Antibody Fv variants against a bacterial RidA family protein

The starting design is an antibody Fv that has no settled position when modelled against its target, a bacterial RidA family protein. All structures and binding effects described here are computed, and none is measured.

Target sequence: MSGGIEAQTKQVMENLSDVLREAKTDFDNVIFARVYLVNFQDFDKMNAVYEQYFAKGKLPARTCIGVTGLAVGASVEIDFIVAV

Starting design: VH: EVQLLESGGGLVQPGGSLRLSCAASGFTFSTAIMSWVRQAPGKGLEWVSSIFEDSSNTYYADSVKGRFTISRDNSKNTLYLQMNSLRAEDTAVYYCARGMIGFSNSPDSQSVWGQGTTVTVSS VL: QAVLTQPASLSASPGASASLTCTLRSGISVGLYNIYWYQQKPGSPPQYLLRYLSEEFKQQGSGVPSRFSGSKDASANAGILLISGLQSEDEADYYCMIYQDGSTVFGGGTKLTVL

Modelled complex:
Amino acid sequence: MSGGIEAQTKQVMENLSDVLREAKTDFDNVIFARVYLVNFQDFDKMNAVYEQYFAKGKLPARTCIGVTGLAVGASVEIDFIVAV
Amino acid sequence: EVQLLESGGGLVQPGGSLRLSCAASGFTFSTAIMSWVRQAPGKGLEWVSSIFEDSSNTYYADSVKGRFTISRDNSKNTLYLQMNSLRAEDTAVYYCARGMIGFSNSPDSQSVWGQGTTVTVSS
Amino acid sequence: QAVLTQPASLSASPGASASLTCTLRSGISVGLYNIYWYQQKPGSPPQYLLRYLSEEFKQQGSGVPSRFSGSKDASANAGILLISGLQSEDEADYYCMIYQDGSTVFGGGTKLTVL
């Protein structure tokens, strides 16, 4: 279904891309990321999509943790801290 | 303005060794991910190896693992490829390239290629 | 099976459009990967054209004319390079590429002839 972890991660990253563009910046200026997974066994599938949005040498510091639930039944949520 | 100049190619017998160099100028070499890509005569592009800016990670195509070693000297703005145990199928033009992996919006991170150096492995 | 498959050749008329495809192997979804495109003219090294993940996440190479654009056909599991307003200098080999888990994979290339 469109709500699988890979599709949800793509949607989250595209939403973040829009936010970064509105702030006149990009993924290269992200310095820290927090990833929240309802099912931590989804990490590899989440990460395969997530890494497509960064240059290999520009991956931000990241914390990824398992949680018991996310709003609206989501399987993943991600937030960023961006350098000014 | 950005320039990558490969050297060290030549004719070598199977089982021999060569060391390729790539002199970089016109950008900050020490912050760039660098790659080697080869092209056999009349064939397509084949990625060979990549190295991160501080040599923290190196990556190799399966076809060259254990035989080739990528390295860099940031003080000399130079990328290297040590090629050992050469085989006929290693015959190709070897290109030095900046970037080639991941995405970046920075203009300085976009892929730039040298003119290549020719390696011929033949008895 | 090859990870990326490109047709060996394609011909189109000056002023027309050419649609170059890069089909991903079954089990790899085109929607999830940046598709990078390179142009190579005879006797020259390849040159970066563009990268396309989505309309929200794409990049035109520096100095690459806007008549070059990327897209995807999800039903064919393929990336697409569209070249509109074809000019004689667009005659070249075109390679697609993806980055996956530390490795870079090129397609076999398409020779575009403008006649």

Binder residues are marked HC (heavy chain) or LC (light chain), and unmarked residues belong to the target. Numbering runs sequentially along each chain and follows no antibody scheme. Each design is made from, and compared with, the parent sequence, meaning the best design so far.

Design 1. The edit is histidine in place of LC Asn34, in CDR-L1, which has no assignable contacts in the unsettled starting complex. For this edit, predicted binding to the target is lower. The binder still cannot be placed reliably, so no contact explains the loss, and LC Asn34 stays.

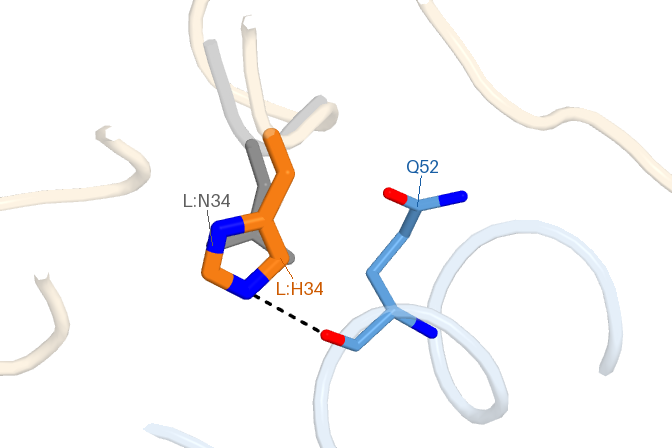
Histidine in place of LC Asn34 is shown with Gln52, with the old side chain in gray, the new one in orange and the target in blue. Each close-up shows one of several predicted models, with close polar atoms joined by dashes; some don't hold up in repeat predictions, and the text doesn't count them.

Design 2. Two edits fall in CDR-L2: asparagine in place of LC Leu53 and glutamine in place of LC Ser54. Neither old residue has a defined partner. The computed read on the pair is a probable loss in affinity. The binder's position remains uncertain, and the effect of removing a hydrophobic side chain cannot be separated from that of lengthening a polar one. Neither edit is kept.

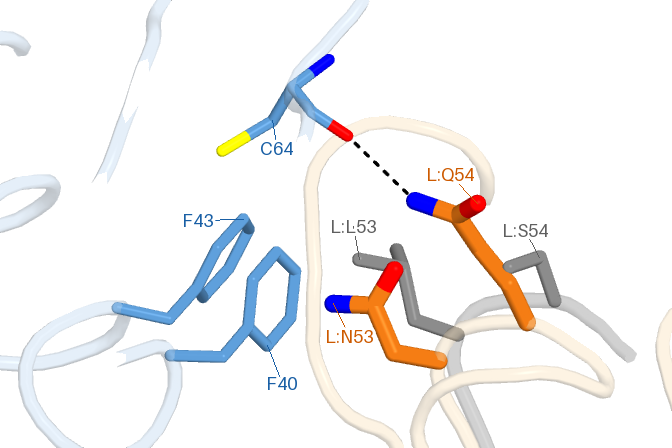
Asparagine in place of LC Leu53 and glutamine in place of LC Ser54 are shown with Phe40, Phe43 and Cys64, with the old binder laid onto the new pose.

Design 3. In the same loop, this design has serine in place of LC Glu56 and arginine in place of LC Phe57, again with no established contacts beforehand. Swap in both and the Fv ends up a weaker binder in the prediction. The loop trades an acid and an aromatic ring for a hydroxyl and a positive charge, but no dependable complex shows which matters. The parent sequence is unchanged.

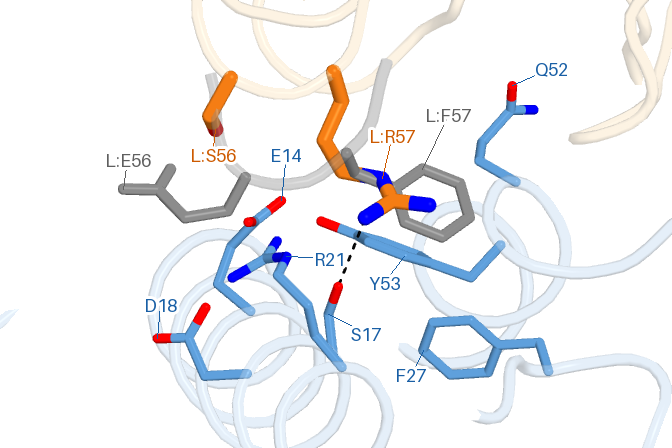
Serine in place of LC Glu56 and arginine in place of LC Phe57 are shown with target residues including Ser17, Asp18, Phe27 and Tyr53.

Design 4. The only edit is serine in place of LC Glu56, whose contacts are undefined. Set against the parent sequence, this variant has far superior predicted binding. The Fv now takes a definite position, with LC Ser56 hydrogen bonding to a target helix: to Ser17 through its backbone and to Asp18 through its side chain. A small hydroxyl probably fits where glutamate is too long and brings like charge toward Asp18. The comparison also points to the arginine edit as the liability in design 3. This design becomes the parent sequence.

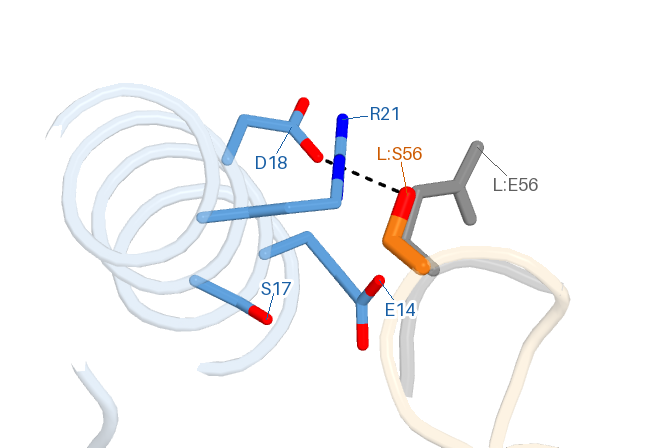
Serine in place of LC Glu56 is shown with Glu14, Ser17, Asp18 and Arg21.

Design 5. The edits are serine in place of LC Asn34 and leucine in place of LC Phe57. The asparagine hydrogen bonds with both the backbone and side chain of Gln52, while the phenylalanine rests against Phe27 and Tyr53. Swapped into the parent sequence, the pair severely impairs predicted binding, and the Fv loses its defined position. Serine may be too short for the Gln52 network, and leucine may fit the aromatic patch poorly, but either could dominate. Both are dropped.

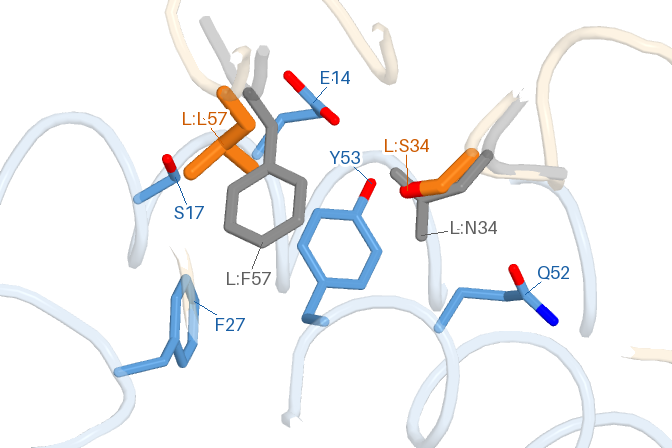
Serine in place of LC Asn34 and leucine in place of LC Phe57 are laid onto the earlier pose, with target residues including Phe27, Gln52 and Tyr53.

Design 6. The edit is leucine in place of LC Tyr33, a CDR-L1 residue that lies against Gln52. Against the target, it makes for a much worse predicted binder. No reliable complex forms in the model. A flat ring can lie along a glutamine side chain in a way that branched leucine probably cannot, and the tyrosine stays.

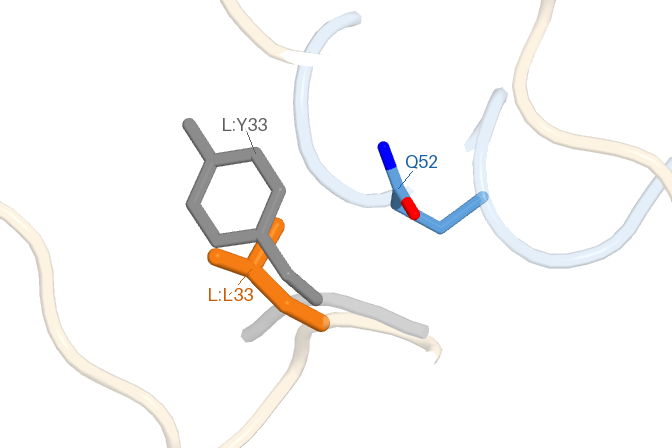
Leucine in place of LC Tyr33 is laid onto the earlier pose, with Gln52.

Design 7. This design has tyrosine in place of HC Ile33, in CDR-H1, and lysine in place of HC Glu53, in CDR-H2. The isoleucine packs against Lys56 in a target loop, and the glutamate just grazes Gly57. For these edits, predicted binding is far lower, and the binder's placement becomes uncertain. A new positive charge near Lys56 and Lys58 could be unfavorable, though this design alone cannot assign the loss. The parent sequence stands.

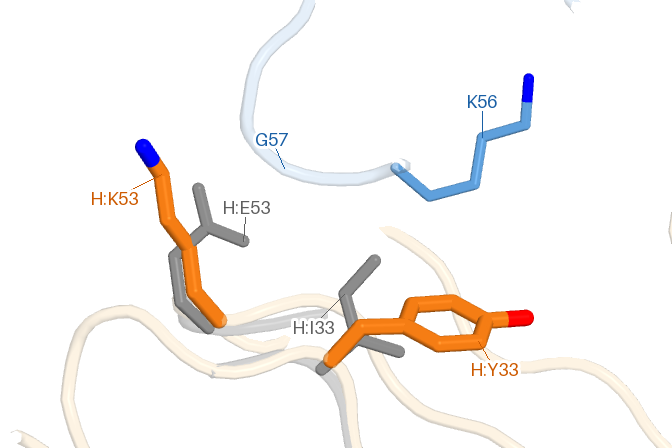
Tyrosine in place of HC Ile33 and lysine in place of HC Glu53 are laid onto the earlier pose, with Lys56 and Gly57.

Design 8. The edit is tyrosine in place of LC Ser54, which hydrogen bonds to Glu14. The computed read is a large loss in affinity. The model no longer settles on an arrangement for the complex. Tyrosine retains a hydroxyl but carries it much farther out, on a ring that may crowd the helix. The serine stays.

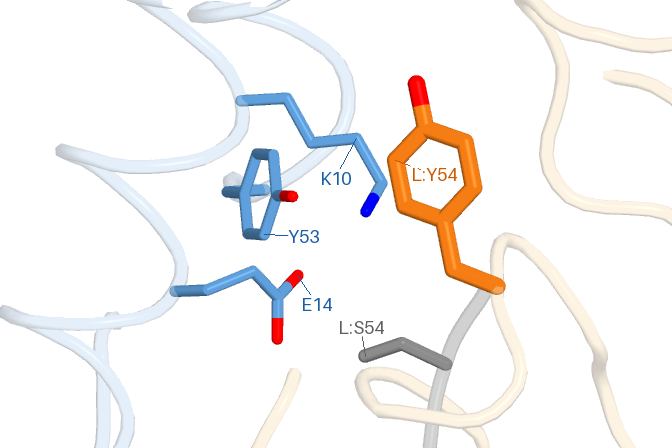
Tyrosine in place of LC Ser54 is shown with Lys10, Glu14 and Tyr53.

Design 9. The single edit is tyrosine in place of HC Ile33, which contacts Lys56. Swap it in and the Fv is predicted to end up a stronger binder. The tyrosine also packs against Lys56, while HC Phe52 gives up its contact with that residue. Glu51 gains packing from LC Tyr99 and a hydrogen bond from the backbone of LC Asp101. The ring may offer the lysine's carbon chain a broader surface and seat CDR-L3 more closely. The edit is carried forward, and its result implicates the lysine edit in design 7.

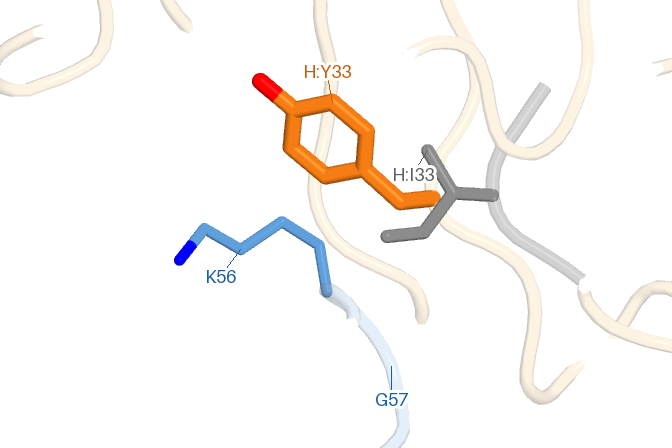
Tyrosine in place of HC Ile33 is shown with Lys56 and Gly57.

Design 10. The edit is threonine in place of LC Tyr99, in CDR-L3. The tyrosine touches Glu51 and Lys56, and its backbone hydrogen bonds to Gln52. Introduced into the parent sequence, threonine greatly impairs modelled binding and leaves no trustworthy placement. It is probably too short to span the target helix and the adjoining loop, and it is not kept.

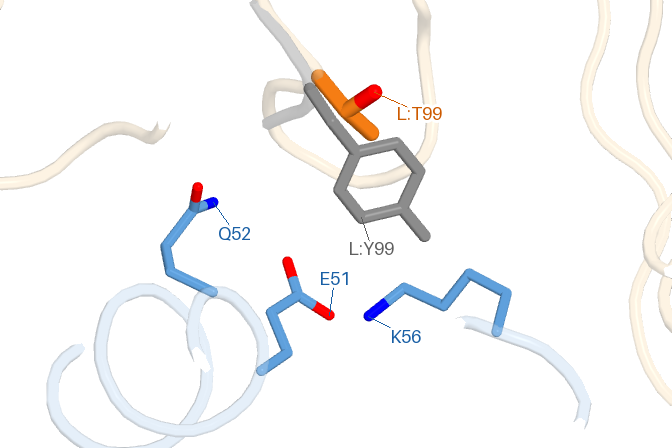
Threonine in place of LC Tyr99 is laid onto the earlier pose, with Glu51, Gln52 and Lys56.

Design 11. The edits are threonine in place of HC Ser104, in CDR-H3, and phenylalanine in place of LC Leu32, in CDR-L1. The serine hydrogen bonds to Asp28, and the leucine sits against Glu6 and Lys10. Against the target, the pair makes for a better predicted binder. Threonine keeps the hydrogen bond and adds packing against Asp28, while phenylalanine keeps the leucine's partners and also reaches Ala7 and Val49. Burying more surface probably helps, although neither edit can be credited separately. Both enter the parent sequence.

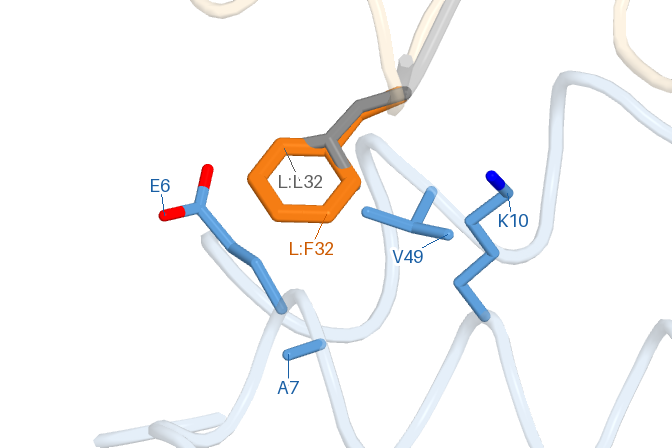
Phenylalanine in place of LC Leu32 is shown with Glu6, Ala7, Lys10 and Val49.

Design 12. The edit is aspartate in place of HC Glu53, which now rests against Gly57. For this edit, computed binding is much lower. Aspartate makes no lasting contact with the target, and LC Tyr99 loses Glu51, although HC Phe103 picks up Lys56. Since both aspartate here and lysine in design 7 fare badly, the position may need glutamate's reach together with its charge. The modest contact changes do not fully explain so large a loss. Glutamate stays.

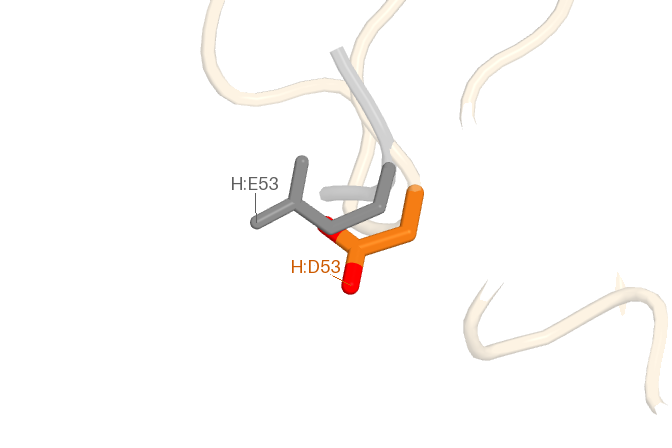
Aspartate in place of HC Glu53 is shown with the old binder laid onto the new pose and no target residue near enough to draw.

Design 13. The edit is aspartate in place of LC Gly31, whose backbone hydrogen bonds to Lys10. The computed read is probably no real difference in affinity. The bond persists, and HC Asn105 gains a contact with Asp26. A backbone bond need not depend on the side chain, and the new acid forms no salt bridge with Lys10, which may explain the tie. The parent sequence keeps glycine.

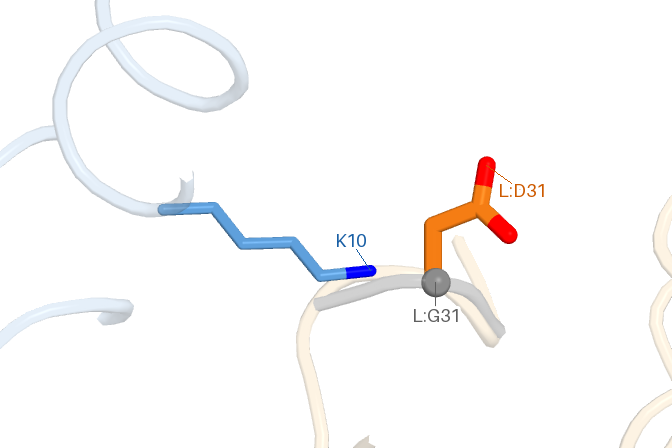
Aspartate in place of LC Gly31 is shown with Lys10.

Design 14. The edit is tryptophan in place of LC Ser56, which now hydrogen bonds to Ser17 and Arg21 through its backbone and to Asp18 through its hydroxyl. Swap in tryptophan and the Fv ends up a weaker predicted binder. The ring leans on Arg21 and LC Phe57 gains Ser17, but the serine's hydrogen bonds disappear, as does the one from LC Ser54 to Glu14. Bulk here probably displaces CDR-L2 from its polar partners, consistent with glutamate also ranking below serine. The edit is dropped.

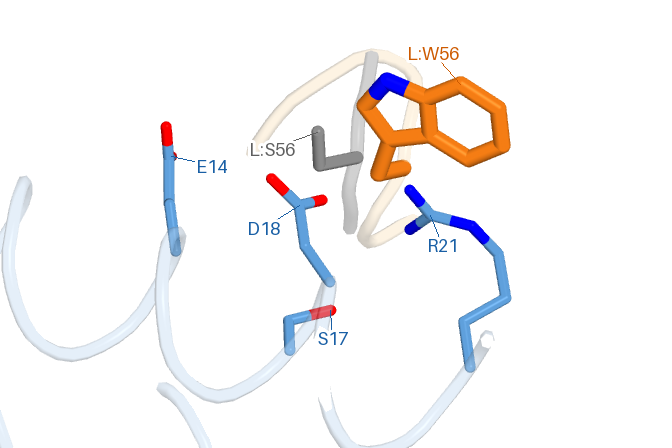
Tryptophan in place of LC Ser56 is shown with Glu14, Ser17, Asp18 and Arg21.

Design 15. The edit is leucine in place of HC Gly102, a CDR-H3 residue in marginal contact with Phe54, Ala55 and Lys56. Set against the parent sequence, the variant is about equal in predicted binding. Leucine finds no consistent partner on the target, so its added hydrophobic surface apparently goes unused. Glycine is retained.

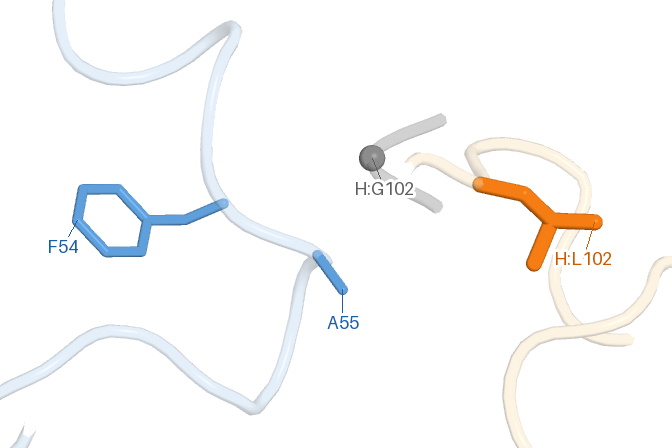
Leucine in place of HC Gly102 is shown with Phe54 and Ala55.

Design 16. The edit is serine in place of LC Tyr33, which still lies against Gln52. Swapped into the parent sequence, it sharply impairs predicted binding, and the complex becomes ill defined. Neither a small hydroxyl nor the leucine of design 6 substitutes for tyrosine, suggesting that the ring's size and shape matter. The edit is not kept.

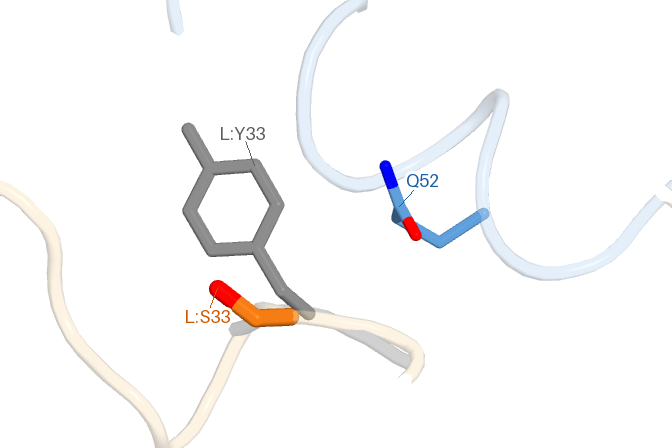
Serine in place of LC Tyr33 is laid onto the earlier pose, with Gln52.

Design 17. The edits are serine in place of HC Thr104 and aspartate in place of LC Thr104. The HC threonine packs against Asp28 and hydrogen bonds to it, whereas the LC threonine, in CDR-L3, has no regular target partner. Against the target, the pair makes for a better binder in the model. LC Asp104 forms a salt bridge with Lys56, and the backbones of HC Ser104 and HC Phe103 hydrogen bond to Asp28. HC Phe103 also gains Tyr53, and the HC Thr31 backbone bonds to Lys58, while HC Glu53 loses Gly57 and HC Ile101 loses Lys56. The charge pair and a reseated CDR-H3 are both plausible causes, and this design does not separate them. Both edits are kept.

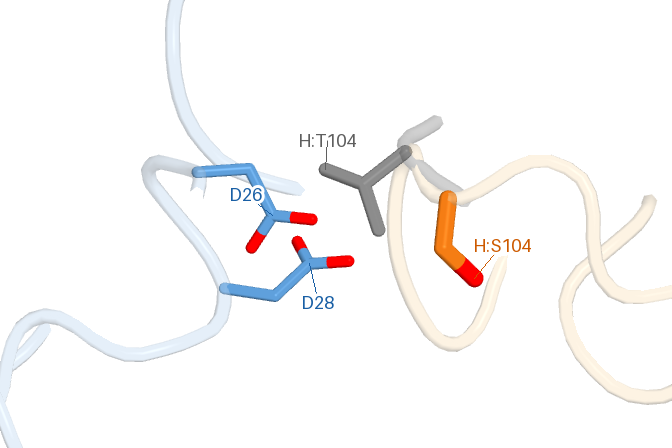
Serine in place of HC Thr104 is shown with Asp26 and Asp28.

Design 17 is the best overall, with a well-defined modelled interface and far better predicted binding than the start. It carries tyrosine in place of HC Ile33, phenylalanine in place of LC Leu32, serine in place of LC Glu56 and aspartate in place of LC Thr104. HC position 104 is back to its starting serine.

Final design: VH: EVQLLESGGGLVQPGGSLRLSCAASGFTFSTAYMSWVRQAPGKGLEWVSSIFEDSSNTYYADSVKGRFTISRDNSKNTLYLQMNSLRAEDTAVYYCARGMIGFSNSPDSQSVWGQGTTVTVSS VL: QAVLTQPASLSASPGASASLTCTLRSGISVGFYNIYWYQQKPGSPPQYLLRYLSESFKQQGSGVPSRFSGSKDASANAGILLISGLQSEDEADYYCMIYQDGSDVFGGGTKLTVL

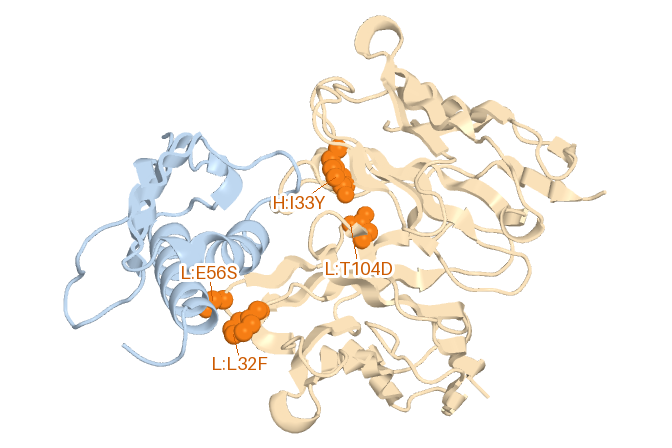
The whole final complex is shown with the target in pale blue, the binder in pale orange and the side chains that differ from the start as orange spheres.

Along the target's helical stretch from Glu14 to Arg21, the predictions favor small hydrogen-bonding side chains, namely LC Ser54 and LC Ser56. Beside them, they favor hydrophobic cover, with LC Phe57 on Phe27 and Tyr53, and LC Leu53 and HC Phe103 also on Tyr53. Around Gln52 they favor the rings of LC Tyr33 and LC Tyr99 together with the amide of LC Asn34.

Near the loop holding Lys56, the predictions favor tyrosine at HC 33 and glutamate at HC 53. Support from paired edits only extends to an acid at LC 104 facing Lys56, a phenylalanine at LC 32 reaching Ala7 and Val49, and a small residue at HC 104 bonding to Asp28. Aspartate at LC 31 and leucine at HC 102 offer no clear predicted gain. The predictions disfavor bulk at LC 54 or LC 56, glutamate at LC 56, arginine at LC 57, a shorter or positive side chain at HC 53, and loss of the aromatic ring at LC 33 or LC 99.